# Fitting a helical minibinder to the strands of Cas2

A protein surface built from strands and loops poses a mixed chemical problem. Greasy side chains lie beside backbone groups, hydroxyls and charges, and a binder must cover the former while replacing the hydrogen bonds that the latter make with water. The site here, on the CRISPR-associated endoribonuclease Cas2 from a Saprospiraceae bacterium, is such a surface.

Target sequence: MMNYFVSYDISSDRLRNRAAKTLLRLGCRRVQKSVFFAADYTPKELARLKDELHRLLYDHSEPTDSVLCIPVPRNHLPEVVWIGENEAYHQALQKEYSWLA

Starting minibinder, with 83 residues and four helices: MSEREEELEALASFLEEIVENFEKNPERGRRRVEALENIGLSSPYFRSLLDFIRAIVNGASEEEVRRKAEEVLRDFERMMFGS

This is the structural model for those sequences.
């Protein structure tokens, strides 16, 4: 399993909103306007995420649109700092340390 | 396969995808550099990753791109162990 930042750059407001909704449905946590955190994804879960975003964007995106699933080292979570408070991000990062959830 | 090897393999695959996509469409890469800079992530790994993408977008030689990829892998590995 692996952690990822899912960062997208999508020109269309409609497609951008749908991408955000898709990522939320897949269990990702929003950490910035265009950045989501996927905690403890298996290779199969990542492939499903990529496939759903690909289908969303296939014939409707601009050539400059992109989505990156950026690997994050599992033991680096405390060094990832966001400007401002982000309760959802902090909870997602510490999910592995909660054994009562 | 160990969790460490799994993470390095995932990163290697990710870097290969970046090369394939951004060589074909450098404008996409330029926009991604700008967007990643605005995220404000600070670590050697993310900085090396940005430098790697910039090299590809600017048409750097295959040797330079490979060297930058090796730096990304090294910085990621250092984060895994805190060295």
């Amino acid at each position: 399993m692996m952690n990822y930042f899912v960062s997208y750059d999508i020109s269309s407001d409609r497609l951008r909103n749908r991408a955000a909704k898709t990522l939320l449905r897949l269990g990702c946590r929003r950490v910035q306007k265009s950045v989501f955190f996927a905690a403890d994804y298996t290779p199969k879960e990542l492939a499903r995420l990529k496939d759903e975003l690909h289908r969303l964007l296939y014939d409707h995106s601009e050539p400059t649109d992109s989505v990156l699933c950026i690997p994050v080292p599992r033991n680096h979570l405390p060094e990832v700092v966001w400007i401002g408070e982000n309760e959802a991000y902090h909870q997602a990062l510490q999910k592995e340390y909660s054994w009562l959830a | 396969m160990s969790e460490r090897e799994e993470e390095l393999e995932a990163l290697a695959s990710f870097l290969e995808e970046i090369v394939e996509n951004f060589e074909k469409n450098p404008e996409r890469g330029r926009r991604r550099v700008e967007a990643l800079e605005n995220i404000g992530l600070s670590s050697p790994y993310f900085r090396s990753l940005l430098d790697f993408i910039r090299a590809i977008v600017n048409g750097a030689s295959e040797e330079e791109v490979r060297r930058k990829a090796e730096e990304v892998l090294r910085d990621f590995e250092r984060m895994m162990f805190g060295s």

All structures and outcomes here come from a structural model, so they are plausible predictions that no experiment has checked. Each variant carries a mutation made to the best design so far, called the parent.

## Variant 1: position 76

Changing F to L at position 76, in helix 4, is predicted to diminish binding. The ring lies against target P71, V72 and P73, whereas leucine keeps only P73. A smaller hydrophobic side chain apparently cannot span this stretch.

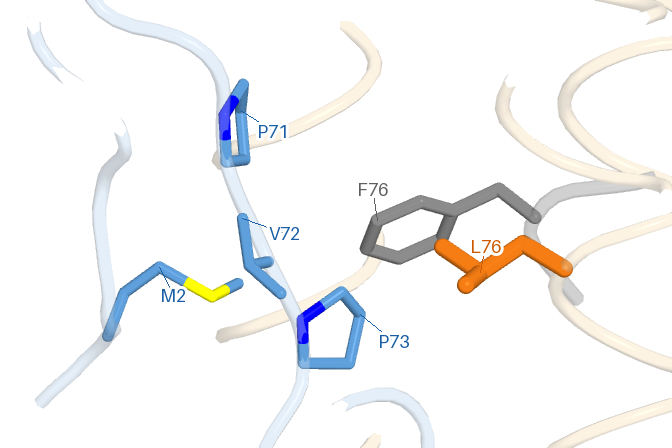
F to L at position 76 near target P71, V72 and P73, with the old side chain gray, the new one orange and target residues blue. Throughout, dashed lines are the polar contacts of just the one model drawn; the discussion ignores those that don't recur across predictions.

## Variant 2: position 49

With L to F at position 49, in helix 3, predicted affinity decreases. Leucine only grazes target I70, and phenylalanine makes fuller contact. However, binder E3 and E17 lose their salt bridges to target R74 and K50, suggesting that the added bulk disturbs the fit elsewhere.

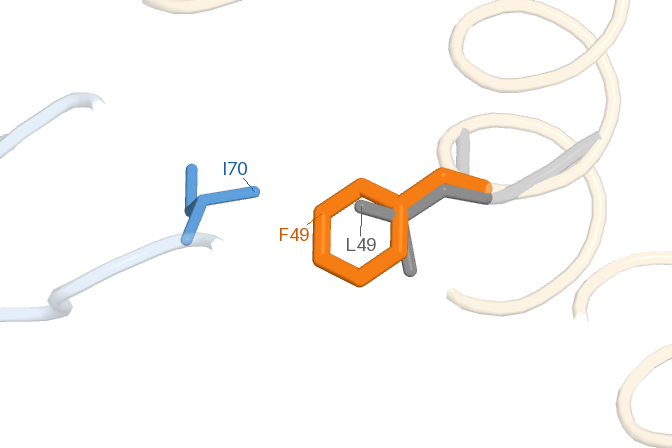
L to F at position 49 beside target I70, with the parent overlaid on the new pose.

## Variant 3: position 7

Mutating E to R at position 7, in helix 1, brings a large predicted loss. The glutamate touches target M2 and hydrogen bonds to the backbone of R74. The variant cannot be placed reliably, so repulsion from target R74 is only a possible cause.

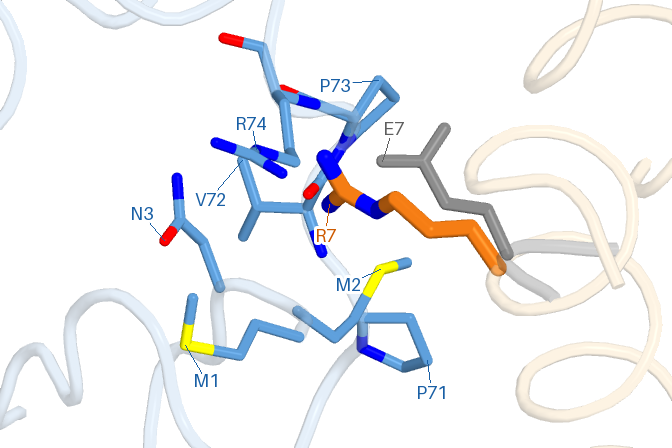
E to R at position 7, overlaid on the parent's pose near target M2 and R74.

## Variant 4: position 17

After E to R at position 17, also in helix 1, the modelled interaction gets much weaker. The parent's salt bridge to target K50 needs a negative partner, and arginine would put like charges together. No dependable binding arrangement emerges.

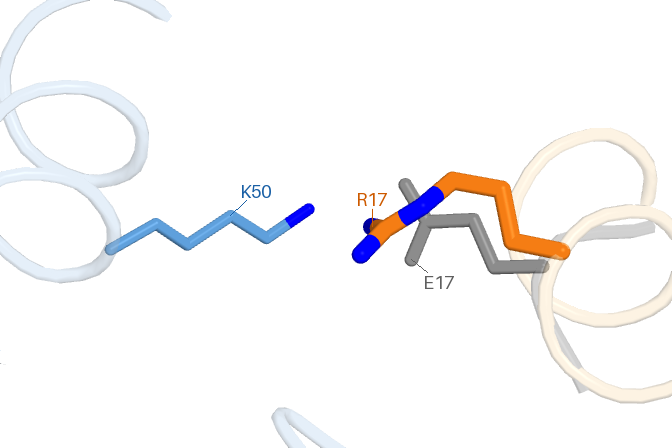
E to R at position 17, overlaid on the parent's pose beside target K50.

## Variant 5: position 14

The variant with F to Y at position 14 is predicted to bind far more weakly. This helix 1 ring rests on target L68, C69, I70 and P71. Tyrosine adds just a hydroxyl, which may be costly to bury there, though the variant's placement is too uncertain to tell.

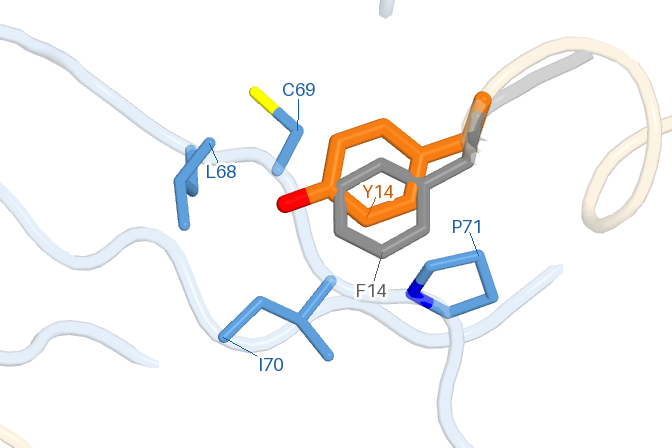
F to Y at position 14, set on the parent's pose along target L68 to P71.

## Variant 6: position 49

Predicted affinity falls sharply with L to M at position 49, and the binder finds no convincing position. Leucine's marginal contact with target I70 does not explain this. Its shape may help support the binder's own helices, which would also fit the loss with phenylalanine.

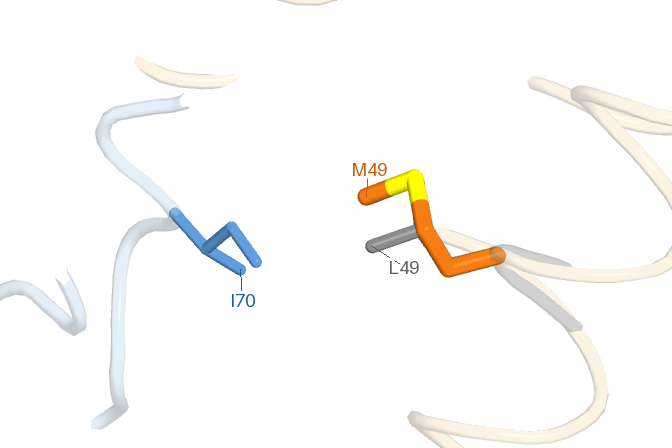
L to M at position 49, set on the parent's pose near target I70.

## Variant 7: position 35

Changing A to I at position 35, in helix 2, is predicted to boost binding. Alanine has no lasting contact, while isoleucine reaches target D9, probably filling spare room. Binder R32 gains a hydrogen bond to the backbone of target S66, and binder Y45 meets target P73, although binder E7 loses its bond to target R74. This variant becomes the parent.

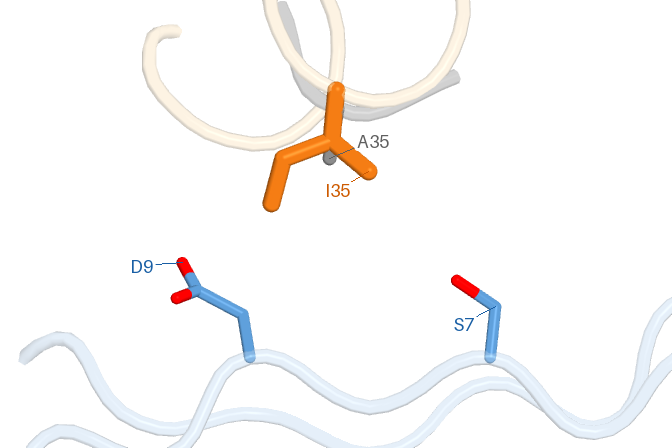
A to I at position 35 beside target S7 and D9.

## Variant 8: position 7

On the new parent, E to I at position 7 gives a predicted loss. Both side chains touch target M2. Contacts appear elsewhere, but binder E17 loses its salt bridge and binder F76 leaves target V72. Together with the arginine result, this suggests that glutamate helps seat helix 1.

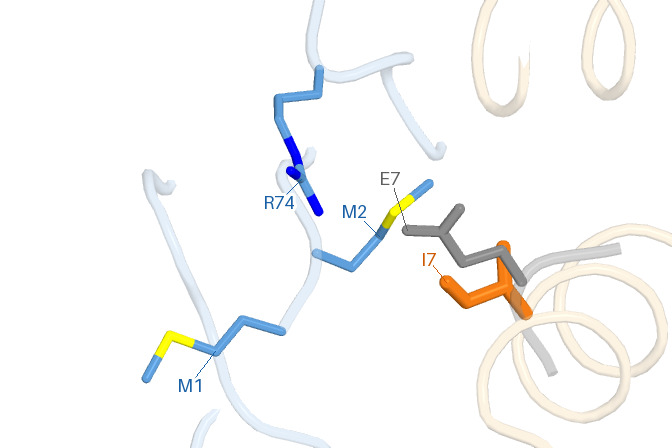
E to I at position 7 near target M1, M2 and R74.

## Variant 9: position 31

The modelled interaction gets weaker with R to H at position 31, in helix 2. Arginine forms a salt bridge with target D9, which histidine hardly reaches. Being shorter and mostly uncharged, histidine is probably a poor partner for that carboxylate.

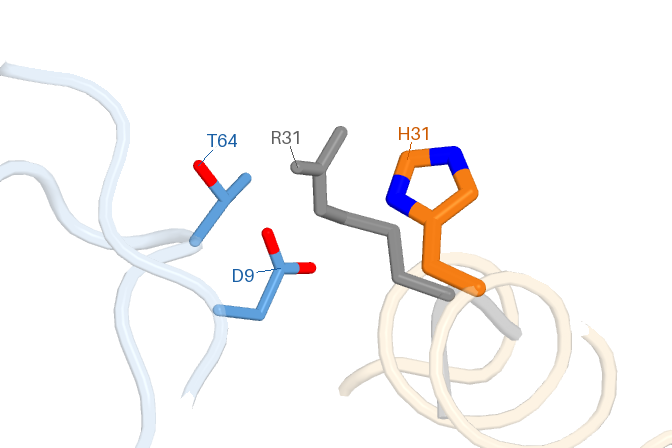
R to H at position 31 near target D9 and T64.

## Variant 10: position 45

Mutating Y to F at position 45, in helix 3, lowers predicted affinity. Tyrosine hydrogen bonds to the backbone of target P71 and leans on P71 and P73. Phenylalanine contacts target I70 instead, so the hydroxyl seems to hold the ring by the prolines.

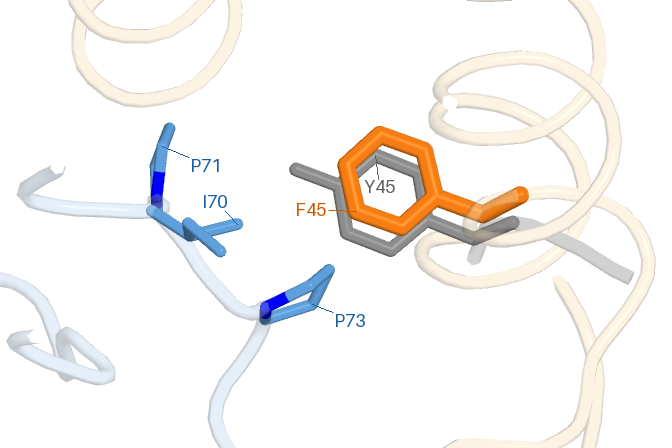
Y to F at position 45 among target I70, P71 and P73.

## Variant 11: position 81

With F to E at position 81, late in helix 4, predicted binding stays about the same. Neither residue holds a contact with the target, which may explain why so different a side chain is tolerated. The mutation is not kept.

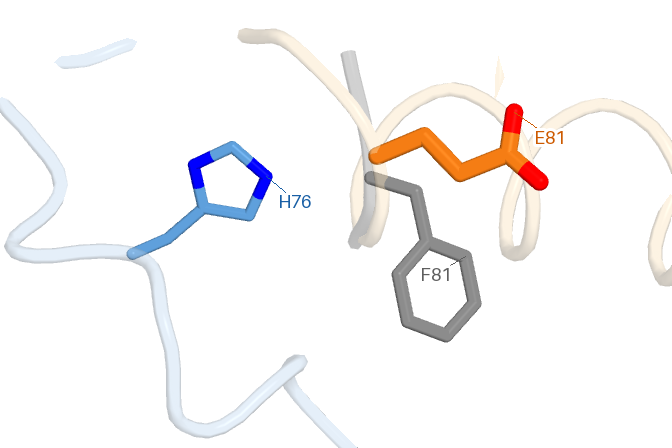
F to E at position 81, shown with target H76.

## Variant 12: position 83

Changing S to Y at position 83, the binder's last residue, makes little difference to predicted affinity. Serine has no stable partner on the target, and the larger ring finds none either. The parent stays.

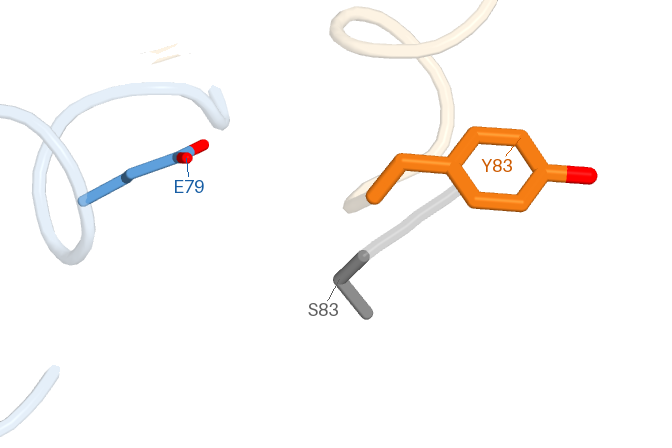
S to Y at position 83, shown with target E79.

## Variant 13: position 46

A large predicted loss follows F to N at position 46, in helix 3. Phenylalanine sits against target F5, but the variant docks differently, with asparagine against target R29. The aromatic pairing probably helps fix the binder's orientation, a job that a small polar amide does poorly.

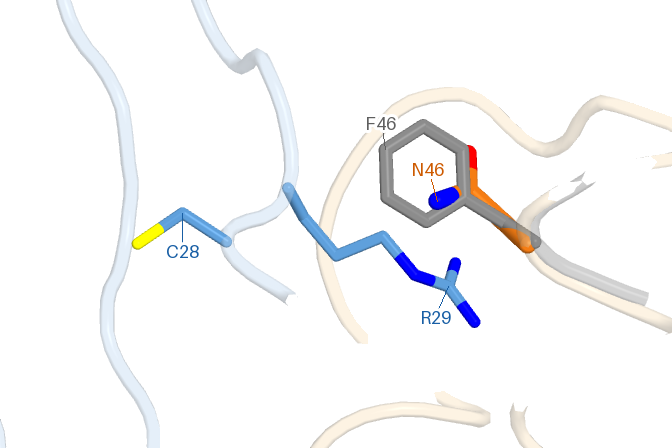
F to N at position 46 near target C28 and R29, with the parent overlaid on the new pose.

## Variant 14: position 17

Mutating E to Y at position 17 is predicted to diminish binding greatly, and yields no trustworthy complex. Tyrosine cannot replace the salt bridge to target K50. Since neutral and positive replacements both fare badly, the negative charge itself appears to matter.

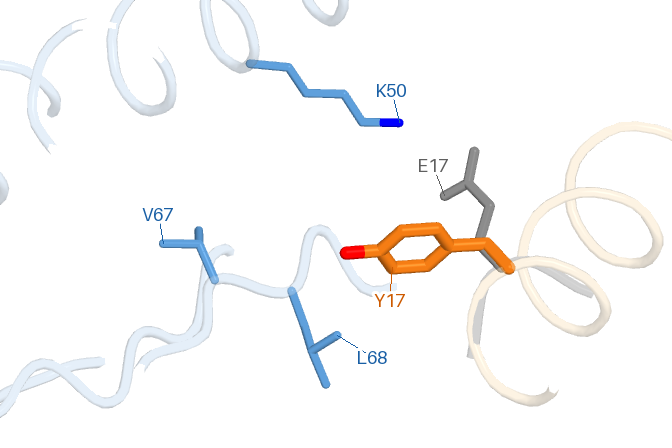
E to Y at position 17, placed on the parent's pose near target K50, V67 and L68.

## Variant 15: position 32

The variant with R to Q at position 32, in helix 2, is predicted to bind far more tightly. Like arginine, glutamine hydrogen bonds to the side chains of target S7 and S66 and the backbone of S7, and touches L68. It gives up target Y8 and the backbone of S66.

Meanwhile, binder F22, R31 and L36 gain packing against target L68, D9 and I70, respectively. A compact, neutral amide may satisfy the polar groups while letting its neighbours settle closer. This variant becomes the parent, with I35 retained.

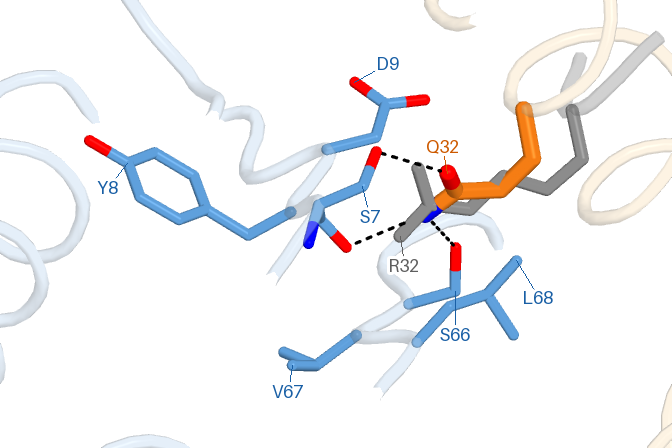
R to Q at position 32 among target S7, Y8, S66 and L68.

## Variant 16: position 3

Predicted affinity is essentially unchanged by E to Q at position 3, early in helix 1. Glutamine still lies against target R74, but trades the salt bridge for a hydrogen bond to the backbone of target M1. The exchange seems roughly even and is not carried forward.

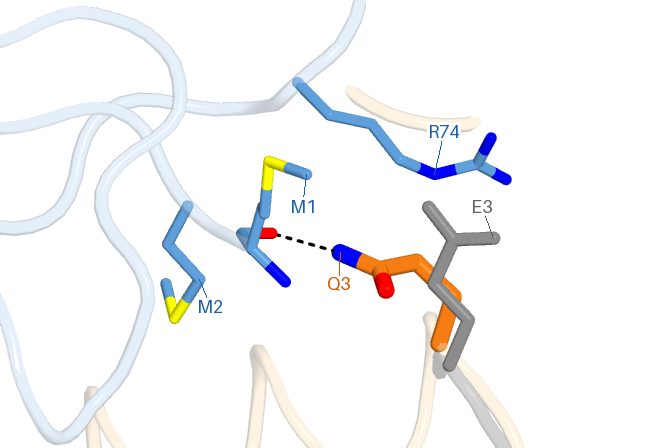
E to Q at position 3 near target M1, M2 and R74.

## Variant 17: position 45

With Y to E at position 45, the modelled interaction becomes much weaker. Glutamate keeps neither the hydrogen bond to target P71 nor the contact with P73, and binder E3 also lets go of target R74. A carboxylate offers no ring and normally cannot donate a hydrogen bond, which likely explains the mismatch.

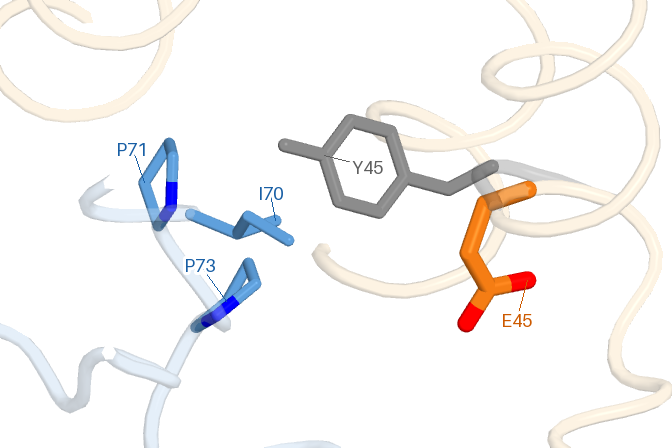
Y to E at position 45 near target I70, P71 and P73.

## What this target wants from a binder

The best design combines A to I at position 35 with R to Q at position 32, and is predicted to bind far more tightly than the start, with a confidently modelled interface.

Final sequence: MSEREEELEALASFLEEIVENFEKNPERGRRQVEILENIGLSSPYFRSLLDFIRAIVNGASEEEVRRKAEEVLRDFERMMFGS

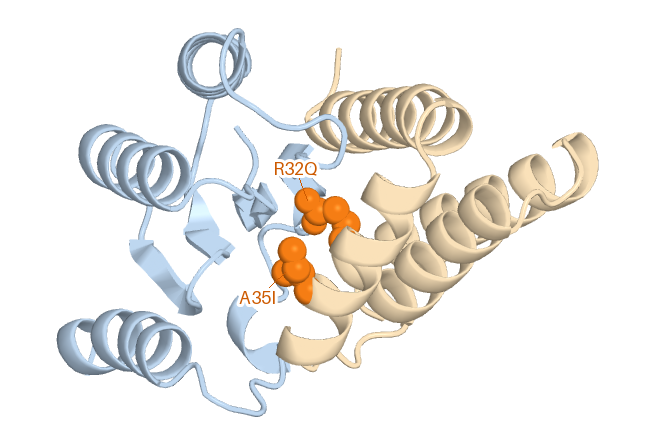
The final complex, with the target pale blue, the binder pale orange and its mutated side chains, I35 and Q32, as orange spheres.

The predictions favor aromatic rings over the target's hydrophobic patches: binder F14 on target L68 to P71, binder F46 on target F5, and binder F76 on target P71 to P73. Hydroxyls need careful placement. Tyrosine is preferred at binder position 45, where it has a backbone partner, while phenylalanine is strongly preferred at 14.

Around these rings, they favor complementary charges, with binder E17 facing target K50 and binder R31 facing target D9. Helix 2 does best with a neutral amide at 32, bonding to the target's serines, and a branched hydrophobic side chain at 35.

Binder positions 3, 81 and 83 tolerate the mutations tried, whereas E7 and L49 are best left alone despite their modest contacts. The predictions argue against shrinking the interface rings, removing the charges at 17 and 31, or adding bulk that gains a local contact at the expense of others.